# Mutating a minibinder against a phage major tail protein

The target is a TP901-1 family phage major tail protein from Intestinibacter, or possibly one domain of it.

Target sequence: MAETAVKDKVVRGVDLLLYAGEQAIGGQQNTSIKMQADTIDASSKDSGDWYINISGAKQWSADCDGVVYVSDAGYKAAQTAFLNSSEIKAVIKNKTGTISLEGEAYITELDLDAPYEDLVKYSMSLSGAGKLEDKSSASPQV

Starting binder, a helical miniprotein of 92 residues: HSNRKFSKADALEILELYMEDQDEWADVIYNASEAELASLLKAMREVVAEEEAEAGDDEERLSILMKMEFSTDLVAELLRRRRAARRARQQQ

The two are predicted to dock like this:
């Protein structure tokens, strides 16, 4: 019988940016990504007293927060995707492109605090809807 | 003290506040007068332009530049909104 356990991998750059497709989410302060892999117990009739684990399914999630006007195109794209339960193409990269990860995702949480009229403090959570592709460059692309 | 003029050093402090405490930054910006926002925006654009010229491919500097641009864009939009509201009140 195979058992699966989640192992956390956290990738954090100083200033990762979240894009919905080509549209940056405005006013970002913090963006982070978490990558995890299950383990599968591959122990069988001859493994003795020790479990033998292999890598199983992978998953990823991301979080982004900041301050923006609600008219911001990137913010509106995320809000629309949340309300419609639709995927976005999430791109998570640093400014130079030496870290660049992309995949389809759902917005699973969208918190708003509106201390000043149309200016909102937002927090959103993304859940990966498939694989996360590495588009990173070996050299800065600026 | 509603018509403070902002130097480039003052603008840099506001840009740093954006990166350190967005709630306090929003309080400062939203309580500024139209004249103060105009002065601040001009100074912020000067700081951004200088950093854009000097950052090169330095990841840390480019990341800071990006947040400076976010902050500057938000101040510009607030000023635009206040000017539009003032013009609407002044129309005859």
């Amino acid at each position: 019988m195979a058992e699966t356990a989640v192992k956390d991998k956290v990738v954090r750059g100083v200033d990762l940016l979240l894009y919905a497709g080509e549209q940056a989410i405005g006013g970002q302060q913090n963006t982070s990504i978490k990558m995890q892999a299950d383990t599968i117990d591959a122990s069988s009739k001859d493994s003795g007293d020790w479990y033998i684990n292999i890598s199983g399914a992978k998953q990823w999630s991301a979080d982004c927060d900041g301050v923006v006007y609600v008219s911001d195109a990137g913010y509106k794209a995320a809000q629309t995707a949340f309300l419609n339960s639709s995927e976005i193409k999430a791109v998570i990269k640093n400014k130079t492109g030496t870290i660049s990860l992309e995949g389809e995702a759902y917005i699973t949480e969208l918190d708003l605090d509106a201390p000043y009229e149309d200016l909102v403090k937002y927090s959103m959570s993304l859940s990966g809807a498939g694989k996360l592709e590495d588009k990173s460059s070996a050299s800065p692309q600026v | 003290h509603s018509n403070r003029k902002f130097s480039k050093a003052d603008a840099l402090e506001i840009l740093e506040l954006y990166m350190e405490d967005q709630d306090e930054w929003a309080d400062v910006i939203y309580n500024a007068s139209e004249a103060e926002l105009a002065s601040l925006l001009k100074a912020m654009r000067e700081v951004v332009a200088e950093e854009e010229a000097e950052a090169g491919d330095d990841e840390e500097r480019l990341s800071i530049l990006m947040k400076m641009e976010f902050s500057t864009d938000l101040v510009a939009e607030l000023l635009r909104r206040r000017r539009a509201a003032r013009r609407a009140r002044q129309q005859q």

The site is mostly strands and loops. Binder helix 2 lies against target Q29, V67, Y116 and K121, while helix 4 runs from the target's N94–T96 loop past D15 and L17 to Y69.

All structures and outcomes here come from computation, not experiment. Each design mutates the current lead, the best design so far, and is compared with it.

## Y30->Q + E77->L

This pair is predicted to be deleterious. In the starting binder, Y30 packs against target Y116 and E77 against target Y69. The mutant cannot be placed reliably, so its contacts offer no explanation.

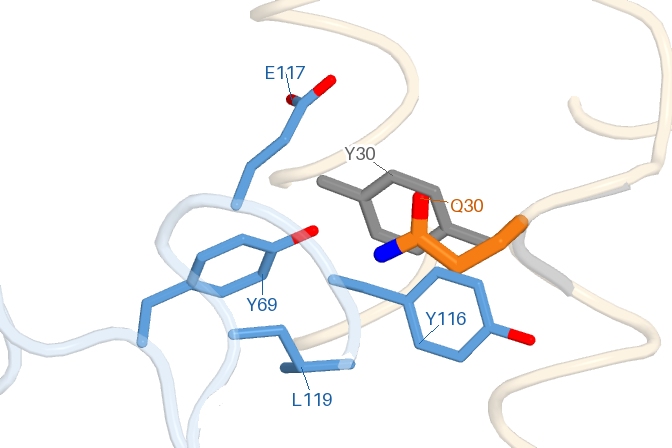
Y30->Q overlaid on the earlier pose near target Y69, Y116 and L119, with the old side chain gray, the new one orange and target residues blue. In every panel, a dashed line is a polar contact in that particular model; the discussion ignores those that don't recur across predictions.

## A26->H + D27->L

The design is predicted to bind worse. In helix 2, histidine trades alanine's contact with target Y116 for one with L119, while leucine loses aspartate's hydrogen bond to Y116 and finds no stable partner. Loosening the hold on that tyrosine may be the cost.

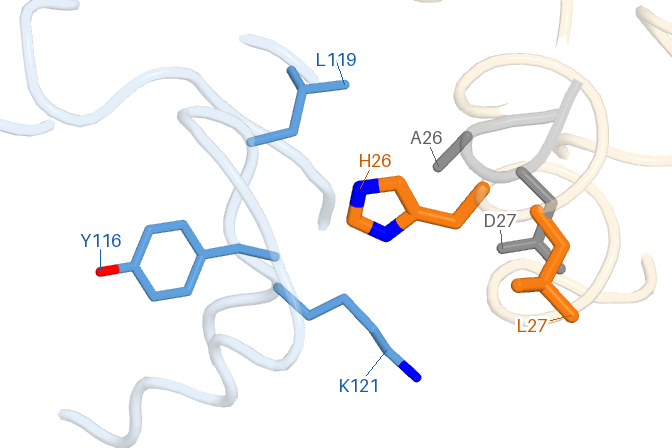
A26->H + D27->L beside target Y116, L119 and K121.

## S63->K + E77->K

A large predicted loss follows. Binder S63 had hydrogen-bonded to target D15, and E77 had rested on target Y69. A long lysine may not fit where serine did, but with no trustworthy pose, neither mutation can be singled out.

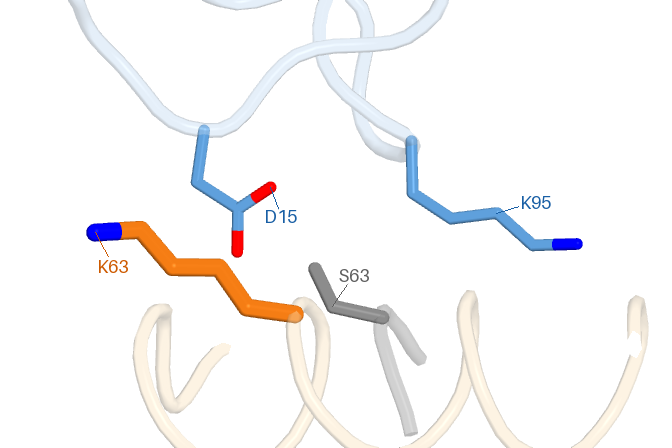
S63->K near target D15 and K95.

## E59->S

This mutation is predicted to be neutral. Near the start of helix 4, glutamate hydrogen-bonds to target T96 and the backbone of K95 and T96. Serine bonds to N94 and T96 instead, suggesting that this loop needs a polar partner more than a negative charge.

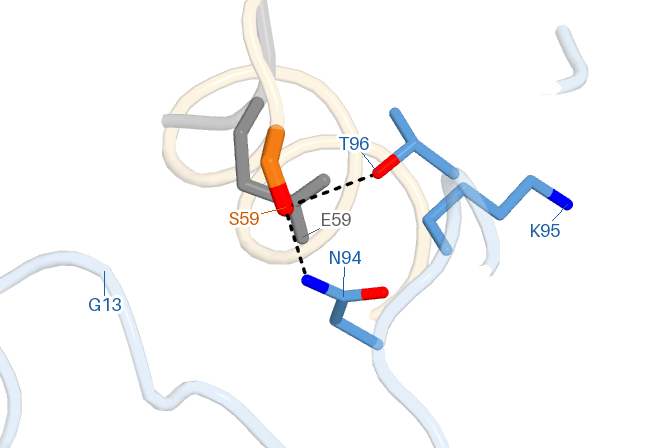
E59->S at target N94, K95 and T96.

## K67->R + L74->Y

The pair underperforms in silico. Arginine bonds to the backbone of target Q28 and Q29 but gives up lysine's salt bridge to D15. Tyrosine keeps leucine's contact with target Y69 and adds L119. Contacts with target K121 and V142 disappear elsewhere, so the larger side chains may shift the binder.

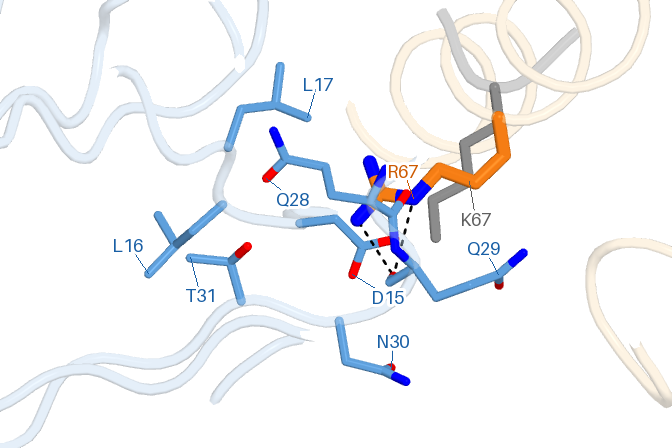
K67->R near target D15, Q28 and Q29.

## D57->E

Predicted binding is essentially unchanged. In the loop before helix 4, aspartate packs on target P140, whereas the longer glutamate only grazes T96. The starting design remains the current lead.

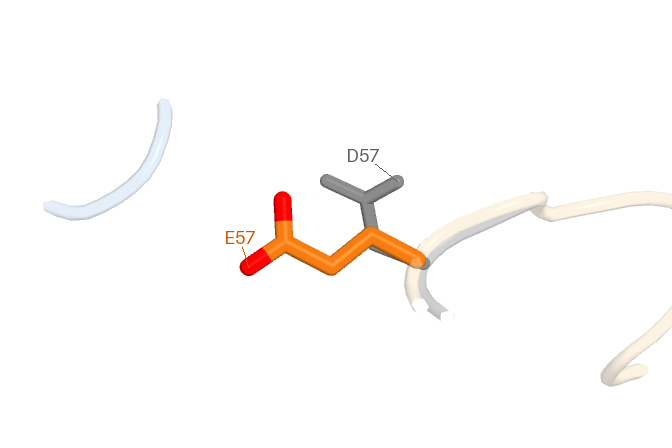
D57->E, with the old binder overlaid on the new pose and no target residue close enough to draw.

## E59->Y

Tyrosine is predicted to be deleterious. It loses glutamate's bonds to the target's N94–T96 loop and merely brushes R12, while binder L62 leaves target K95 and V142. The ring seems too bulky to bond where glutamate and serine can.

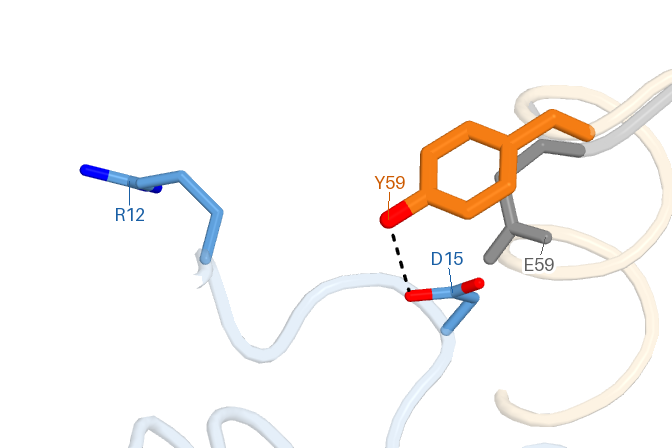
E59->Y near target R12 and D15, with the old binder overlaid on the new pose.

## Q22->I + D73->N

The pair outperforms in silico and becomes the current lead. Isoleucine packs on target Q29 and V67 as glutamine did, and its nonpolar surface plausibly suits the valine better. Binder position 73 has no lasting contact either way, though asparagine removes a charge. Their contributions cannot be separated.

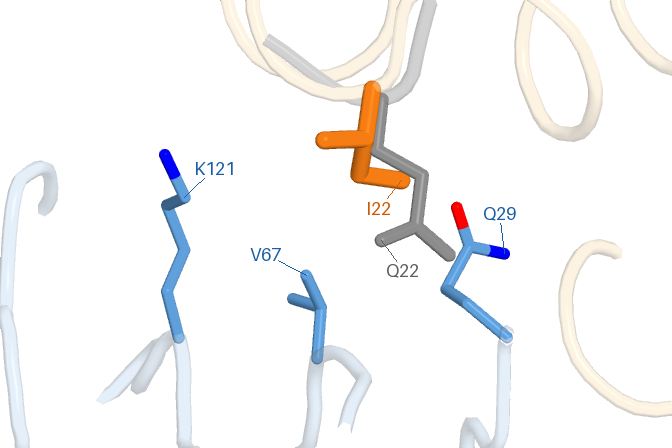
Q22->I beside target Q29, V67 and K121, with the old binder overlaid on the new pose.

## E16->F + E59->Y

Predicted binding is weaker. In helix 1, phenylalanine reaches target V6 and K9, where glutamate had no steady partner. Tyrosine again forfeits the hydrogen bonds to target K95 and T96, and the new packing apparently fails to compensate.

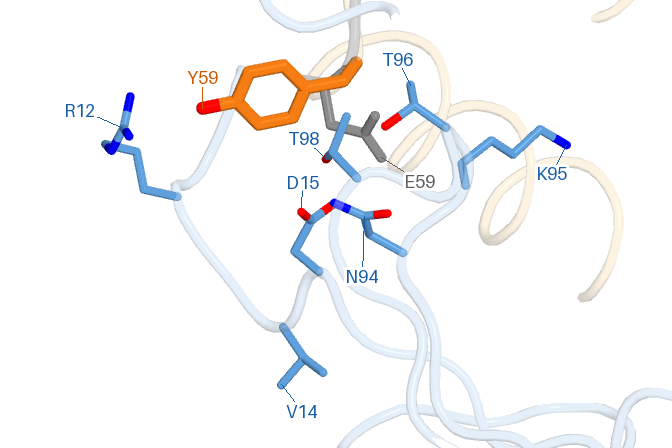
E59->Y near target D15, N94, K95 and T96.

## E59->M + L74->F

This design is predicted to bind worse. Methionine touches target T96 but cannot reproduce glutamate's hydrogen bonds. Phenylalanine retains target V68 and Y69, exchanging V67 for L119. Binder Y18 and Y30 also lose hydrogen bonds, so either mutation could be responsible.

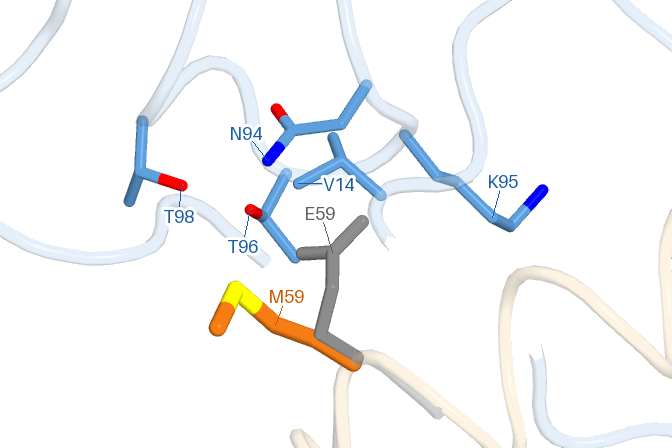
E59->M beside target N94, K95 and T96.

## D57->E + M66->V

These mutations give a predicted gain and are carried forward. Binder position 57 goes from glancing contacts to packing on target P140 and V142. In helix 4, the compact valine keeps methionine's partners, target L17 and K95. The earlier neutral result for D57->E points toward valine or the combination, although that test used a different lead.

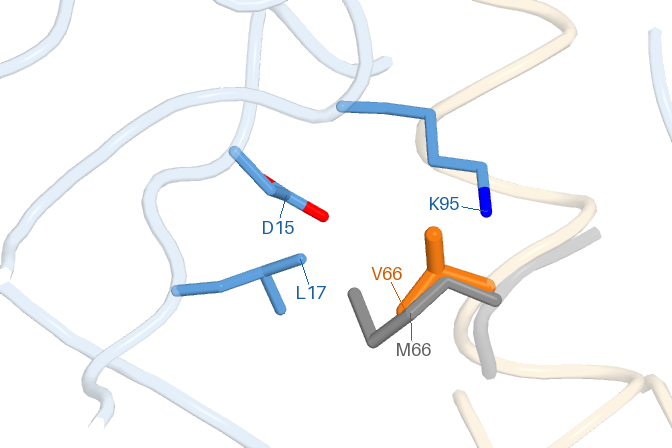
M66->V near target D15, L17 and K95.

## A26->I

Isoleucine is predicted to be beneficial, giving a new current lead. Alanine reached only target Y116, while isoleucine also packs on L119 and K121. It probably fills space among the ring, the leucine and the lysine's hydrocarbon stem, a setting less suited to the polar histidine tried earlier.

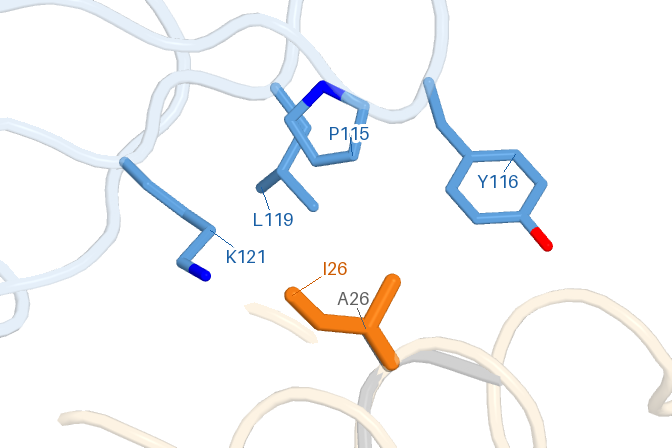
A26->I among target Y116, L119 and K121.

## D23->Y + E59->R

The design is predicted to bind far worse. Tyrosine replaces aspartate's salt bridge to target K121 with simple packing. Arginine touches target V14 but abandons the N94–T96 loop, where K95 may repel it. Losing polar anchors on both helices likely explains the size of the drop.

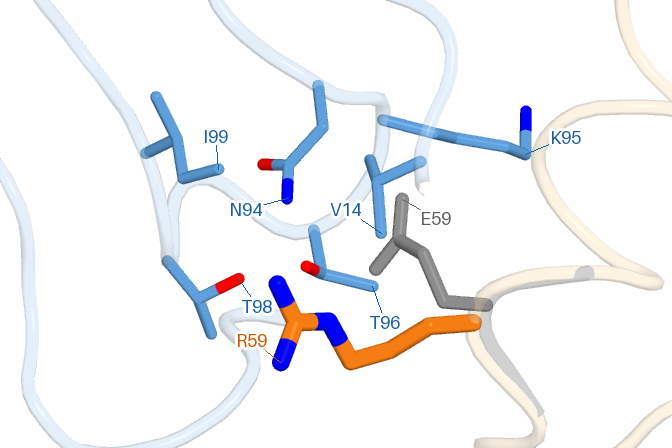
D23->Y + E59->R, showing position 59 near target V14, K95 and T96.

## F70->Y

The added hydroxyl is predicted to be neutral, and the lead stands. This helix 4 ring still lies on target G26, G27 and Q28, though it leaves L17. Glycines expose flat backbone, which either aromatic can presumably cover.

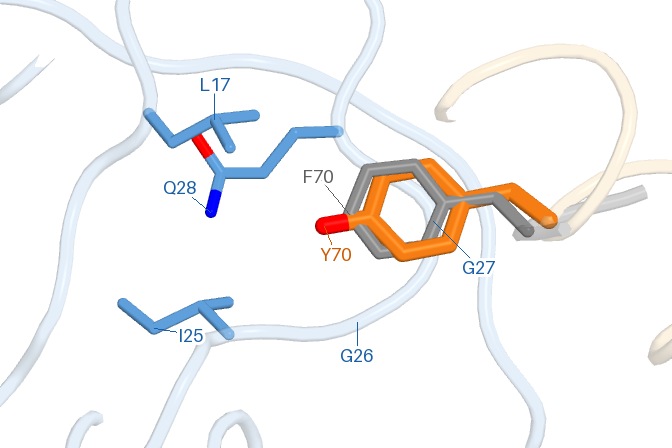
F70->Y beside target L17, G26, G27 and Q28.

## E20->W + K67->Y

The result is a predicted loss. Binder position 20 lacks a stable contact before and after. Tyrosine preserves lysine's packing and hydrogen bond at target Q29 and ends a like-charge approach to R12, but drops the D15 salt bridge. Its bulk may be a poor fit here.

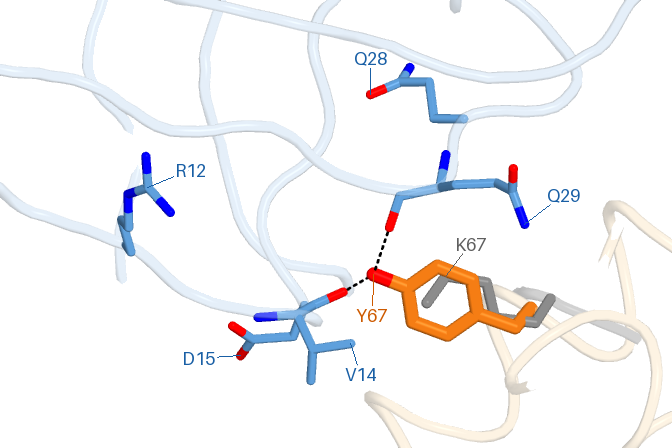
K67->Y near target R12, D15 and Q29.

## Y30->K + L62->F

Predicted binding is much weaker. Lysine still touches target Y116 but loses tyrosine's packing on L119 and hydrogen bond to Y69. Phenylalanine keeps target K95 and swaps V142 for T96. Binder I26 and D27 also let go of target Y116, suggesting that helix 2 is unsettled.

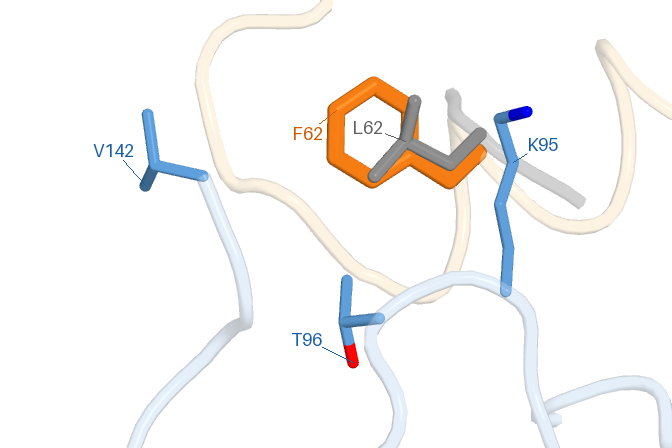
L62->F near target K95, T96 and V142.

## Y30->S + L62->F

This pair also underperforms greatly in silico. Serine, like lysine, retains only target Y116, and binder I26 and D27 again detach from it. Phenylalanine now keeps target V142 alongside K95 and T96. The missing ring at binder position 30 is a likely cause, but both designs share L62->F.

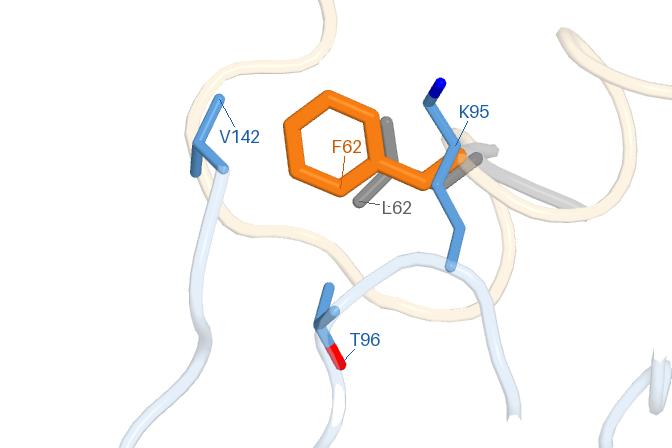
L62->F with target K95, T96 and V142.

## I64->L + K67->G

The pair is predicted to bind better and becomes the current lead. Where isoleucine had no steady contact, leucine nestles among target V6, K7, V10, V11 and R12. Glycine surrenders lysine's bonds to target D15 and Q29 and just skims V14, while binder M19 gains target R12 and V14.

Removing a large side chain, and its charge near target R12, may let the target's N-terminal segment settle against the binder. Arginine and tyrosine would leave no such room, although neither mutation here is tested alone.

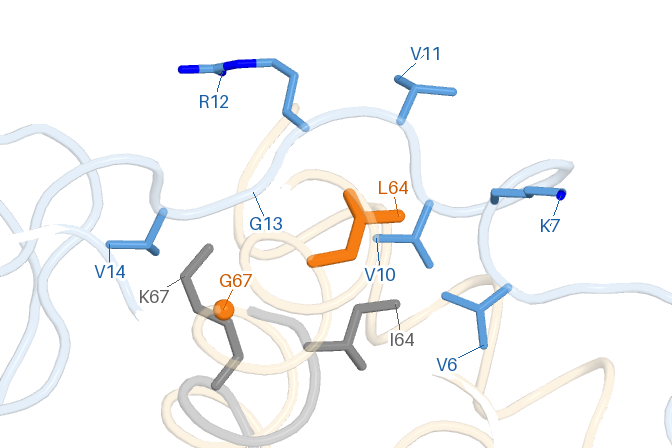
I64->L + K67->G beside target V6, V10, R12 and V14.

## E20->A + Y30->F

These mutations are predicted to be neutral and are not kept. Alanine loses the salt bridge that binder E20 now makes with target R12. Phenylalanine loses the hydrogen bond to target Y69 but still packs on Y116 and L119, suggesting that the ring matters more than its hydroxyl.

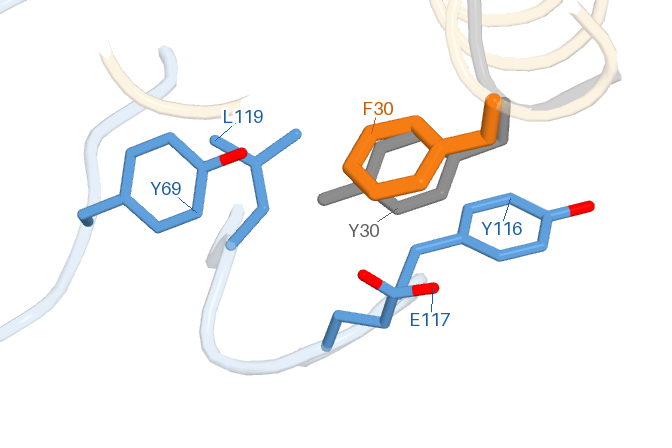
Y30->F near target Y69, Y116 and L119.

## The final design

The best design carries Q22->I + A26->I + D57->E + I64->L + M66->V + K67->G + D73->N. It far outperforms the start in silico, with a confidently modelled interface.

Final sequence: HSNRKFSKADALEILELYMEDIDEWIDVIYNASEAELASLLKAMREVVAEEEAEAGEDEERLSLLVGMEFSTNLVAELLRRRRAARRARQQQ

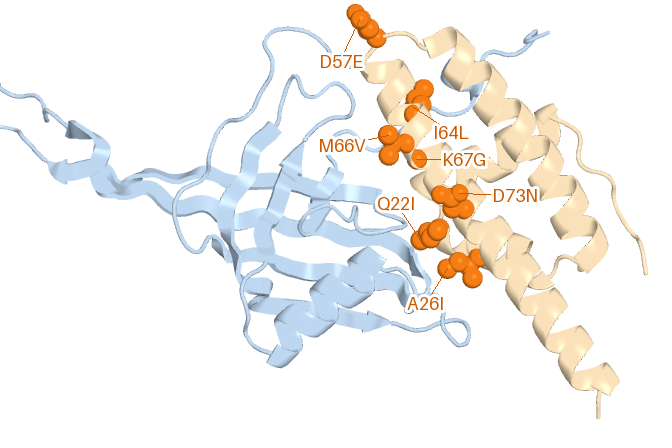
The final complex, with the target pale blue, the binder pale orange and the mutated side chains as orange spheres.

## What this target wants

On helix 2, the predictions favor branched hydrophobic residues at 22 and 26, facing target V67 and the Y116–L119 patch, and an aromatic ring at 30. Binder D23 supplies a salt bridge to target K121.

On helix 4, they favor glutamate or serine at 59 for the target's N94–T96 loop, and phenylalanine or tyrosine at 70 over target G26–Q28. Aliphatic L62, V66 and L74 supply packing, and S63 bonds to target V14 and D15. Leucine at 64 paired with glycine at 67 accommodates the target's N-terminal segment.

The clearest thing to avoid is a bulky replacement at binder position 59 that breaks the loop's hydrogen bonds. Designs that remove the ring at 30, enlarge 62, 63, 67 or 74, or replace D23, D27 or E77 are also predicted to bind worse, though that evidence comes only from paired mutations.